Student: The target is an immunity protein from Pseudomonas, possibly just one domain of it: MSYLESVIINEPIADVLTAFIPRVPYQTIDYLYVQFKFEVIANGELIEVYKQLFKDGVFVKNEKGQPMKGPNWSVPDFVTLNKYRADTLDTPSNPV

The starting nanobody, numbered sequentially along its chain, is: EVQLVESGGGLVQAGGSLRLSCVASGINSNLNGMAWYRQPPGNERDWVATIALRLPTYADSVKGRFTVSRDNAKNTLYLQMNSLEPEDTATYYCWDLERFIWGQGTLVTVSS

Folding the sequences together gives this model.
């Protein structure tokens, strides 16, 4: 599985949006869910979580209506922990 | 170590074209998600285009003039810029959605 597929399948919607939206458009995230976890789109879950992130102060809008980091924004754990940095699909996970 | 290096910037007259390249090194997989940004002089870095899997998306200001593409065999992201205008003057950066890294930038200057 690619990095993007792993993130979309395994991480909470809120964390995915929090990680990417300051730098990519909502339409890109919508498309990735269509490709890898279509039920999120079919059930209207992505847009509902996106709206809630604005209510929670994770995002704010600038004068042009574009999303920006809000006062409650913080980097999700999957980013800081490099949870999905395996660039090869055949690299096994091993307990240490 | 993964690094991104942009090139292809330069001075061009309004109405002209340029093709920017972003070469990724230290990669052992495909470039599944990449983006272009630009920073006009004295301004914030603005989103230009994203390509994720097979879907390109564009800022309204560049739709119909710019085309983003990639060649995974060469680990290279491209931005074809046509019908350039003076307001396209900026330093252009690539960004890797999967690795959360920026390139160093390439300057584009469009003269009237």
């Amino acid at each position: 599985m690619s990095y993007l597929e792993s993130v979309i399948i395994n991480e909470p919607i809120a964390d995915v949006l929090t990680a990417f939206i300051p730098r990519v458009p909502y339409q890109t995230i919508d498309y990735l869910y269509v490709q890898f976890k279509f039920e999120v789109i079919a059930n209207g879950e992505l847009i509902e979580v996106y709206k809630q992130l604005f209510k929670d102060g994770v995002f704010v809008k600038n004068e042009k209506g574009q999303p920006m980091k809000g006062p409650n924004w913080s980097v999700p754990d999957f980013v800081t922990l490099n949870k999905y940095r395996a660039d090869t699909l055949d690299t096994p996970s091993n307990p240490v | 170590e993964v690094q991104l290096v942009e090139s292809g910037g330069g001075l061009v007259q309004a109405g002209g074209s340029l093709r920017l390249s972003c070469v990724a090194s230290g990669i052992n997989s495909n470039l599944n998600g990449m983006a272009w940004y630009r920073q006009p002089p004295g301004n914030e870095r603005d989103w230009v285009a994203t390509i994720a899997l097979r879907l390109p998306t564009y800022a309204d200001s560049v739709k119909g003039r710019f085309t983003v593409s990639r060649d995974n065999a060469k680990n290279t992201l491209y931005l074809q810029m046509n019908s350039l205008e003076p307001e396209d003057t900026a330093t252009y950066y690539c960004w890797d959605l999967e690795r959360f890294i920026w390139g160093q930038g390439t300057l584009v200057t469009v003269s009237s």

Tutor: Every structure and effect here is a computed prediction, with no experiment to confirm it.

Student: In the binder's CDR1, S29 rests against the target's D87. What does S29Y do?

Tutor: It is expected to hurt. The tyrosine finds no steady partner, and although binder T50 now packs against target V24, binder E98 loses its hydrogen bonds to the backbone of target Y3 and L4. The bulky ring may shift how the nanobody sits. The starting design remains the template, the sequence we build on.

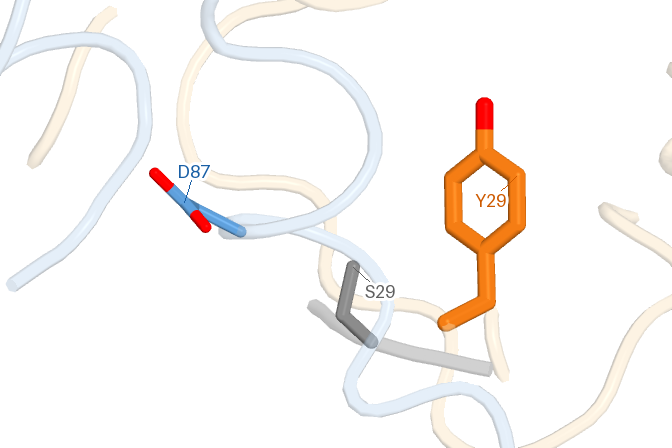
S29Y beside target D87, with the old side chain in gray, the new one in orange and target residues in blue. In every panel, a dashed line is a polar contact in that particular model; the text counts only contacts that most of the models share.

Student: G33, also in CDR1, only grazes the target's L4. How about G33S?

Tutor: This variant is predicted to bind much more weakly, and no reliable bound arrangement emerges. Glycine has no side chain and allows unusual backbone angles, so serine may either crowd the site or strain the loop.

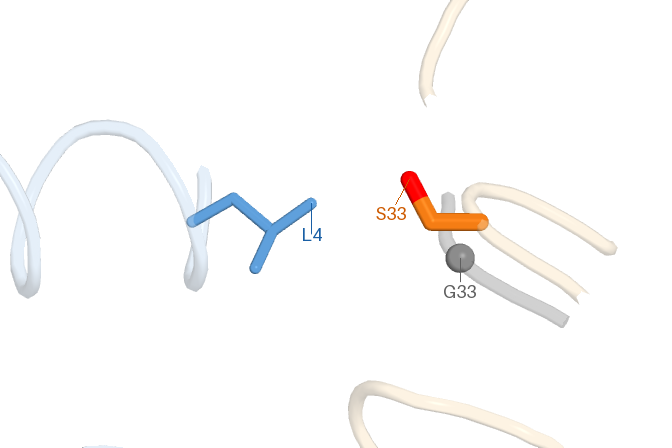
G33S with target L4.

Student: In CDR3, L97 lies against the target's V24. What happens with L97I?

Tutor: Weaker binding is predicted. Isoleucine keeps V24 and adds target F20, while binder F100 picks up target R85, so the contacts don't explain the decline. Perhaps a side chain that branches right next to the backbone fits awkwardly here.

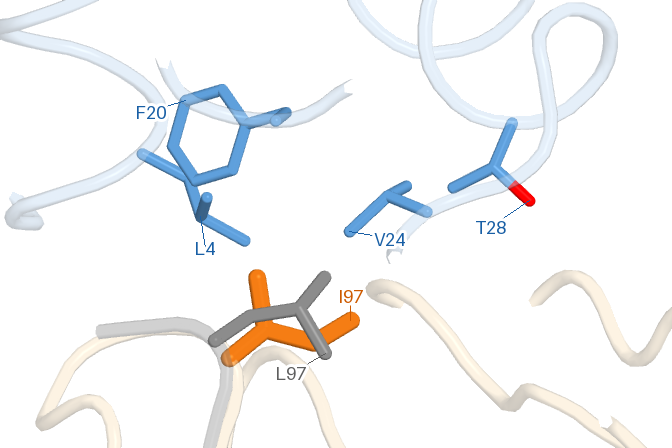
L97I among target L4, F20, V24 and T28.

Student: N28 in CDR1 has only slight contact with the target's D87 and T88. And N28D?

Tutor: It is expected to make little difference. The aspartate puts a negative charge near D87, which would ordinarily repel, but water may screen the charges at this loosely packed spot. The template keeps N28.

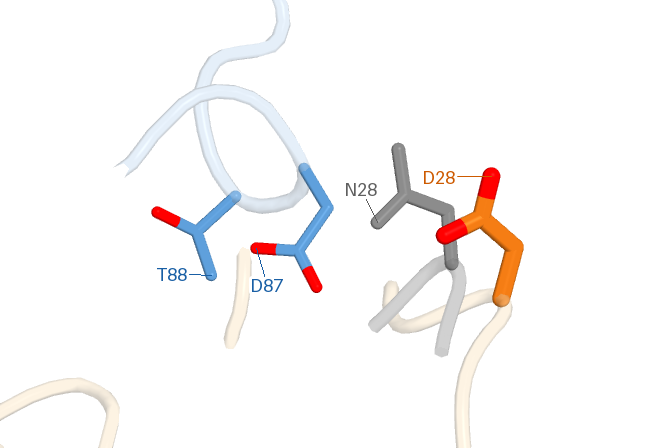
N28D near target D87 and T88.

Student: Back at binder S29, which touches target D87, what about S29K?

Tutor: Predicted binding stays about the same, and the serine stays too. Lysine lies against target T91 instead of forming a salt bridge with D87. The D87 contact thus seems dispensable, which suggests that tyrosine's trouble comes from its rigid bulk.

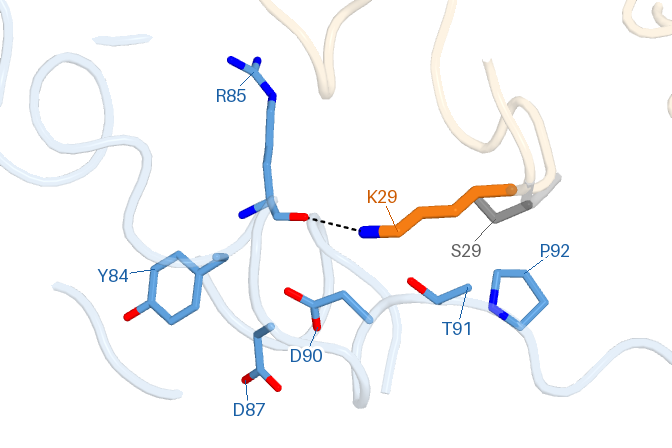
S29K with target Y84, R85, D87, D90, T91 and P92.

Student: A52 in CDR2 sits at the fringe of the target's T28, Y31 and L32. What does A52S change?

Tutor: It is expected to hurt badly, leaving no trustworthy model of the complex. Alanine's methyl faces a largely nonpolar stretch of target helix, where an added hydroxyl might lack both room and a hydrogen-bonding partner.

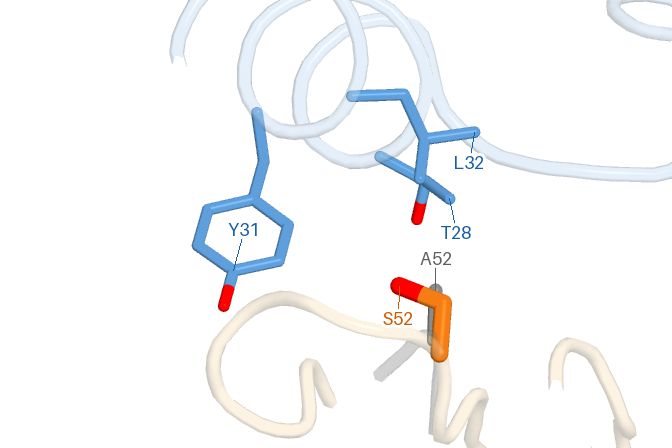
A52S overlaid on the template's pose, with target T28, Y31 and L32.

Student: Nearby in CDR2, T50 brushes the target's V24, P25 and T28. How does T50D fare?

Tutor: The prediction is for far weaker binding, with the nanobody's placement left uncertain. Aspartate would bring a charge up against valine and proline, and stripping water from that charge is probably costly with nothing positive to pair it with.

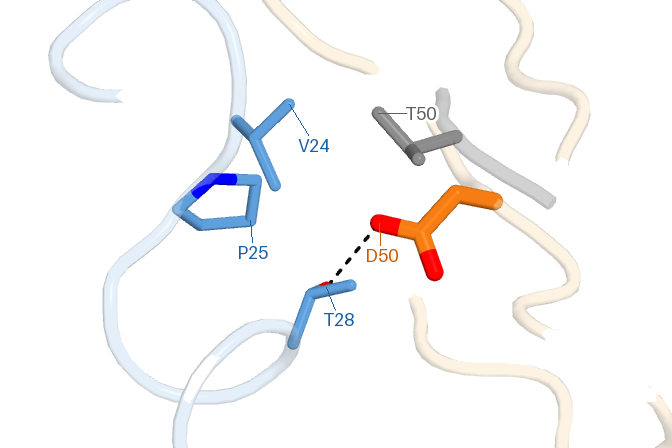
T50D with target V24, P25 and T28.

Student: T57, further along CDR2, packs against the target's P25. What comes of T57L?

Tutor: This variant is predicted to bind more tightly and becomes the template. Leucine keeps P25 and extends to Q27 and T28 on the adjoining target helix. Elsewhere, binder F100 gains target A19, while binder E98 loses its hydrogen bond to target Y3. The longer, greasier side chain likely helps by covering more surface.

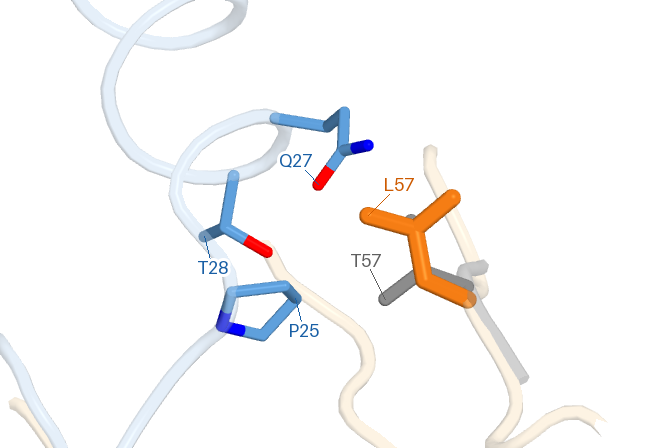
T57L with target P25, Q27 and T28.

Student: In CDR3, F100 nestles among the target's Y3, A19, F20 and V79. What about F100W?

Tutor: It is expected to help, and it joins L57 in the template. Tryptophan keeps those contacts, reaches target R23 and forms a hydrogen bond with Y3. Binder W95 also gains target F20, and binder E98 recovers its bond to the Y3 backbone. The larger ring probably fills this hollow better, and it offers an NH donor that phenylalanine lacks.

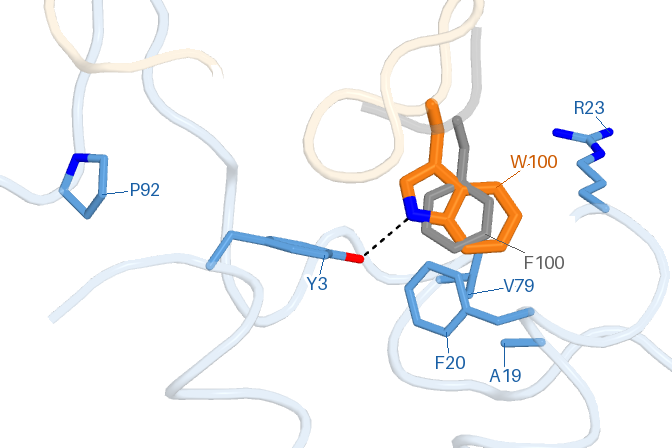
F100W among target Y3, A19, F20, R23, V79 and P92.

Student: That W95 in CDR3 now leans on the target's F20 and R23. Suppose we make W95V?

Tutor: A large loss of affinity is predicted, and the variant has no dependable docked position. A broad aromatic ring suits both a phenylalanine and an arginine as neighbors. Valine is probably too short to reach them and leaves a gap.

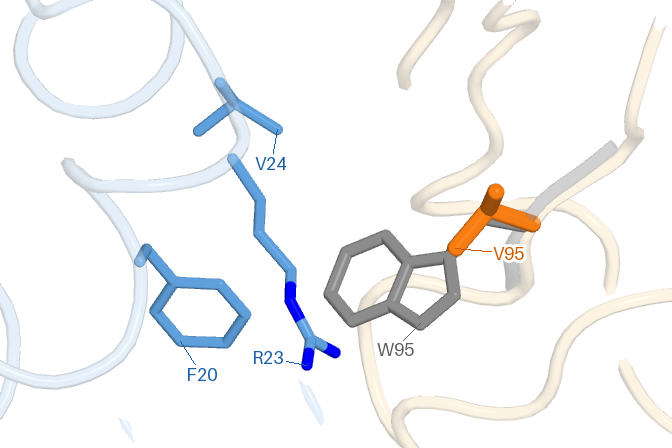
W95V overlaid on the template's pose, with target F20, R23 and V24.

Student: Binder L97 now touches both F20 and V24 on the target. What does L97M do?

Tutor: Tighter binding is predicted, so M97 is carried forward. Methionine holds on to F20 and V24 and also reaches target L4 and T28. All the side chains tried here are hydrophobic, so shape seems decisive: a flexible, unbranched chain can extend where leucine and isoleucine fall short.

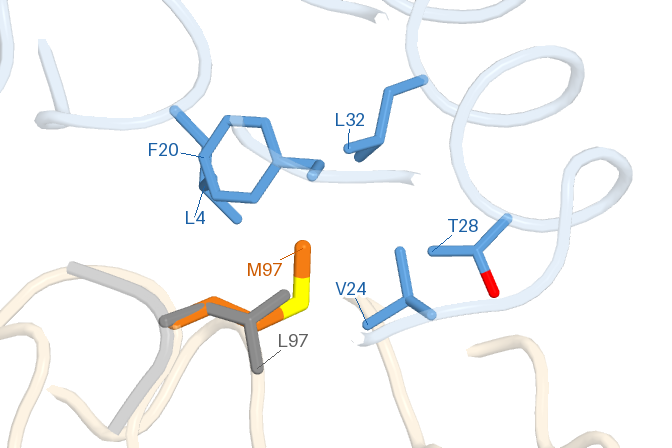
L97M among target L4, F20, V24, T28 and L32.

Student: Next door in CDR3, E98 packs against the target's Y3 and L4 and hydrogen-bonds to their backbone. And E98M?

Tutor: That is expected to hurt a great deal. Methionine retains only the packing on Y3, and binder W100 loses its hydrogen bond to Y3 as well. New contacts, from binder Y37 to the target's P22 backbone and from binder T50 to target V24 and T28, don't compensate. Glutamate probably caps the free backbone NH groups at the start of a target helix, a job methionine is poorly suited to.

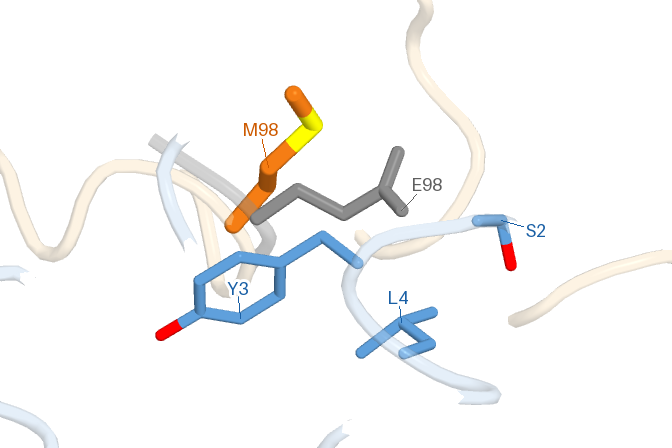
E98M with target S2, Y3 and L4.

Student: Returning to binder T50 and its light contact with target V24, P25 and T28, what about T50S?

Tutor: The variant is predicted to bind more weakly. Serine still skims P25 and T28 but no longer meets V24. Threonine's methyl apparently supplies useful nonpolar packing, which aspartate also lacks, with the added burden of a charge.

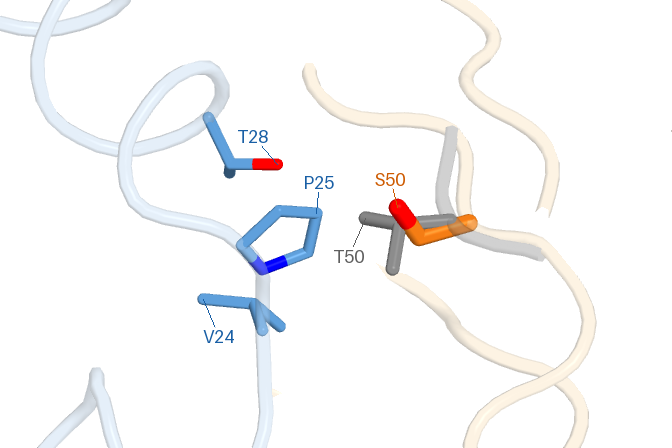
T50S with target V24, P25 and T28.

Student: R54 in CDR2 makes glancing contact with the target's Y31. How does R54N compare?

Tutor: No real change is expected, and the template keeps its arginine. Asparagine meets Y31 just as lightly. This side chain probably faces mostly water, so its length and charge matter little.

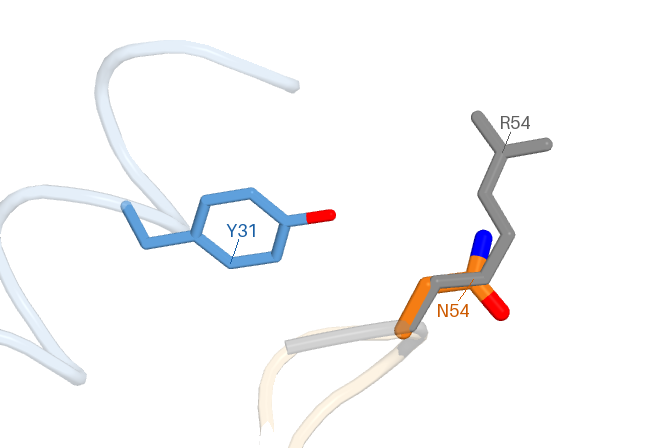
R54N beside target Y31.

Student: Its CDR2 neighbor L53 packs against the target's Y31, L32, Q35 and F36. What happens with L53I?

Tutor: Much weaker binding is predicted. Isoleucine keeps Y31 and F36 but lets go of L32 and Q35. It has the same atoms as leucine, but its branch lies closer to the backbone, which seems to prevent it from settling between the turns of the target helix.

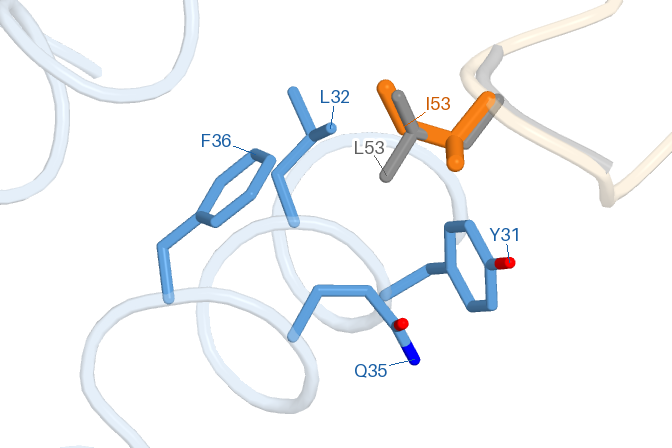
L53I with target Y31, L32, Q35 and F36.

Student: And A52N, at the binder alanine that lightly touches target T28, Y31 and L32?

Tutor: It is expected to hurt severely, and no convincing binding pose is found. Asparagine, like serine, is larger and more polar than alanine. Together they suggest a cramped, nonpolar spot, though they can't separate size from polarity.

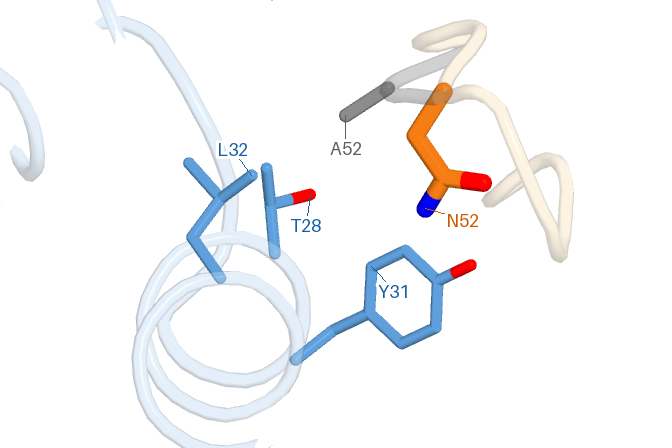
A52N overlaid on the template's pose, with target T28, Y31 and L32.

Student: Which design comes out best overall?

Tutor: The one carrying T57L, L97M and F100W. It is predicted to bind far more tightly than the starting nanobody, with a confidently modelled interface. Its sequence is: EVQLVESGGGLVQAGGSLRLSCVASGINSNLNGMAWYRQPPGNERDWVATIALRLPLYADSVKGRFTVSRDNAKNTLYLQMNSLEPEDTATYYCWDMERWIWGQGTLVTVSS

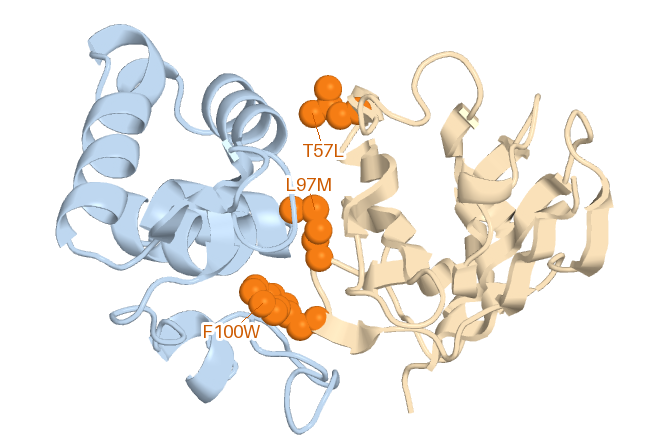
The final complex, with the target in pale blue, the binder in pale orange and the side chains that differ from the start as orange spheres.

Student: So what does this target want from a binder?

Tutor: The predictions favor close hydrophobic packing with well-placed hydrogen bonds. In CDR3, they favor tryptophan at 95 against target F20 and R23, tryptophan at 100 among target Y3, A19, F20, R23 and V79, and flexible methionine at 97 reaching target L4, F20, V24 and T28. Position 98 is best left as glutamate, bonding to the target backbone at Y3 and L4.

In CDR2, they favor leucine at 53 against the target helix from Y31 to F36, and leucine at 57 over target P25, Q27 and T28. Binder L55 on target Y31, and framework Y37 and W47 on target R23 and P25 respectively, also contribute contacts, though no variant tests them.

Light contact doesn't imply freedom to change: the predictions favor keeping binder G33 and A52 small and T50 as threonine, whereas 28 and 54 tolerate the polar substitutions tried. They argue against isoleucine at 53 or 97, a charge at 50, a bulky ring at 29, a small side chain at 95, and giving up the hydrogen bonds at 98.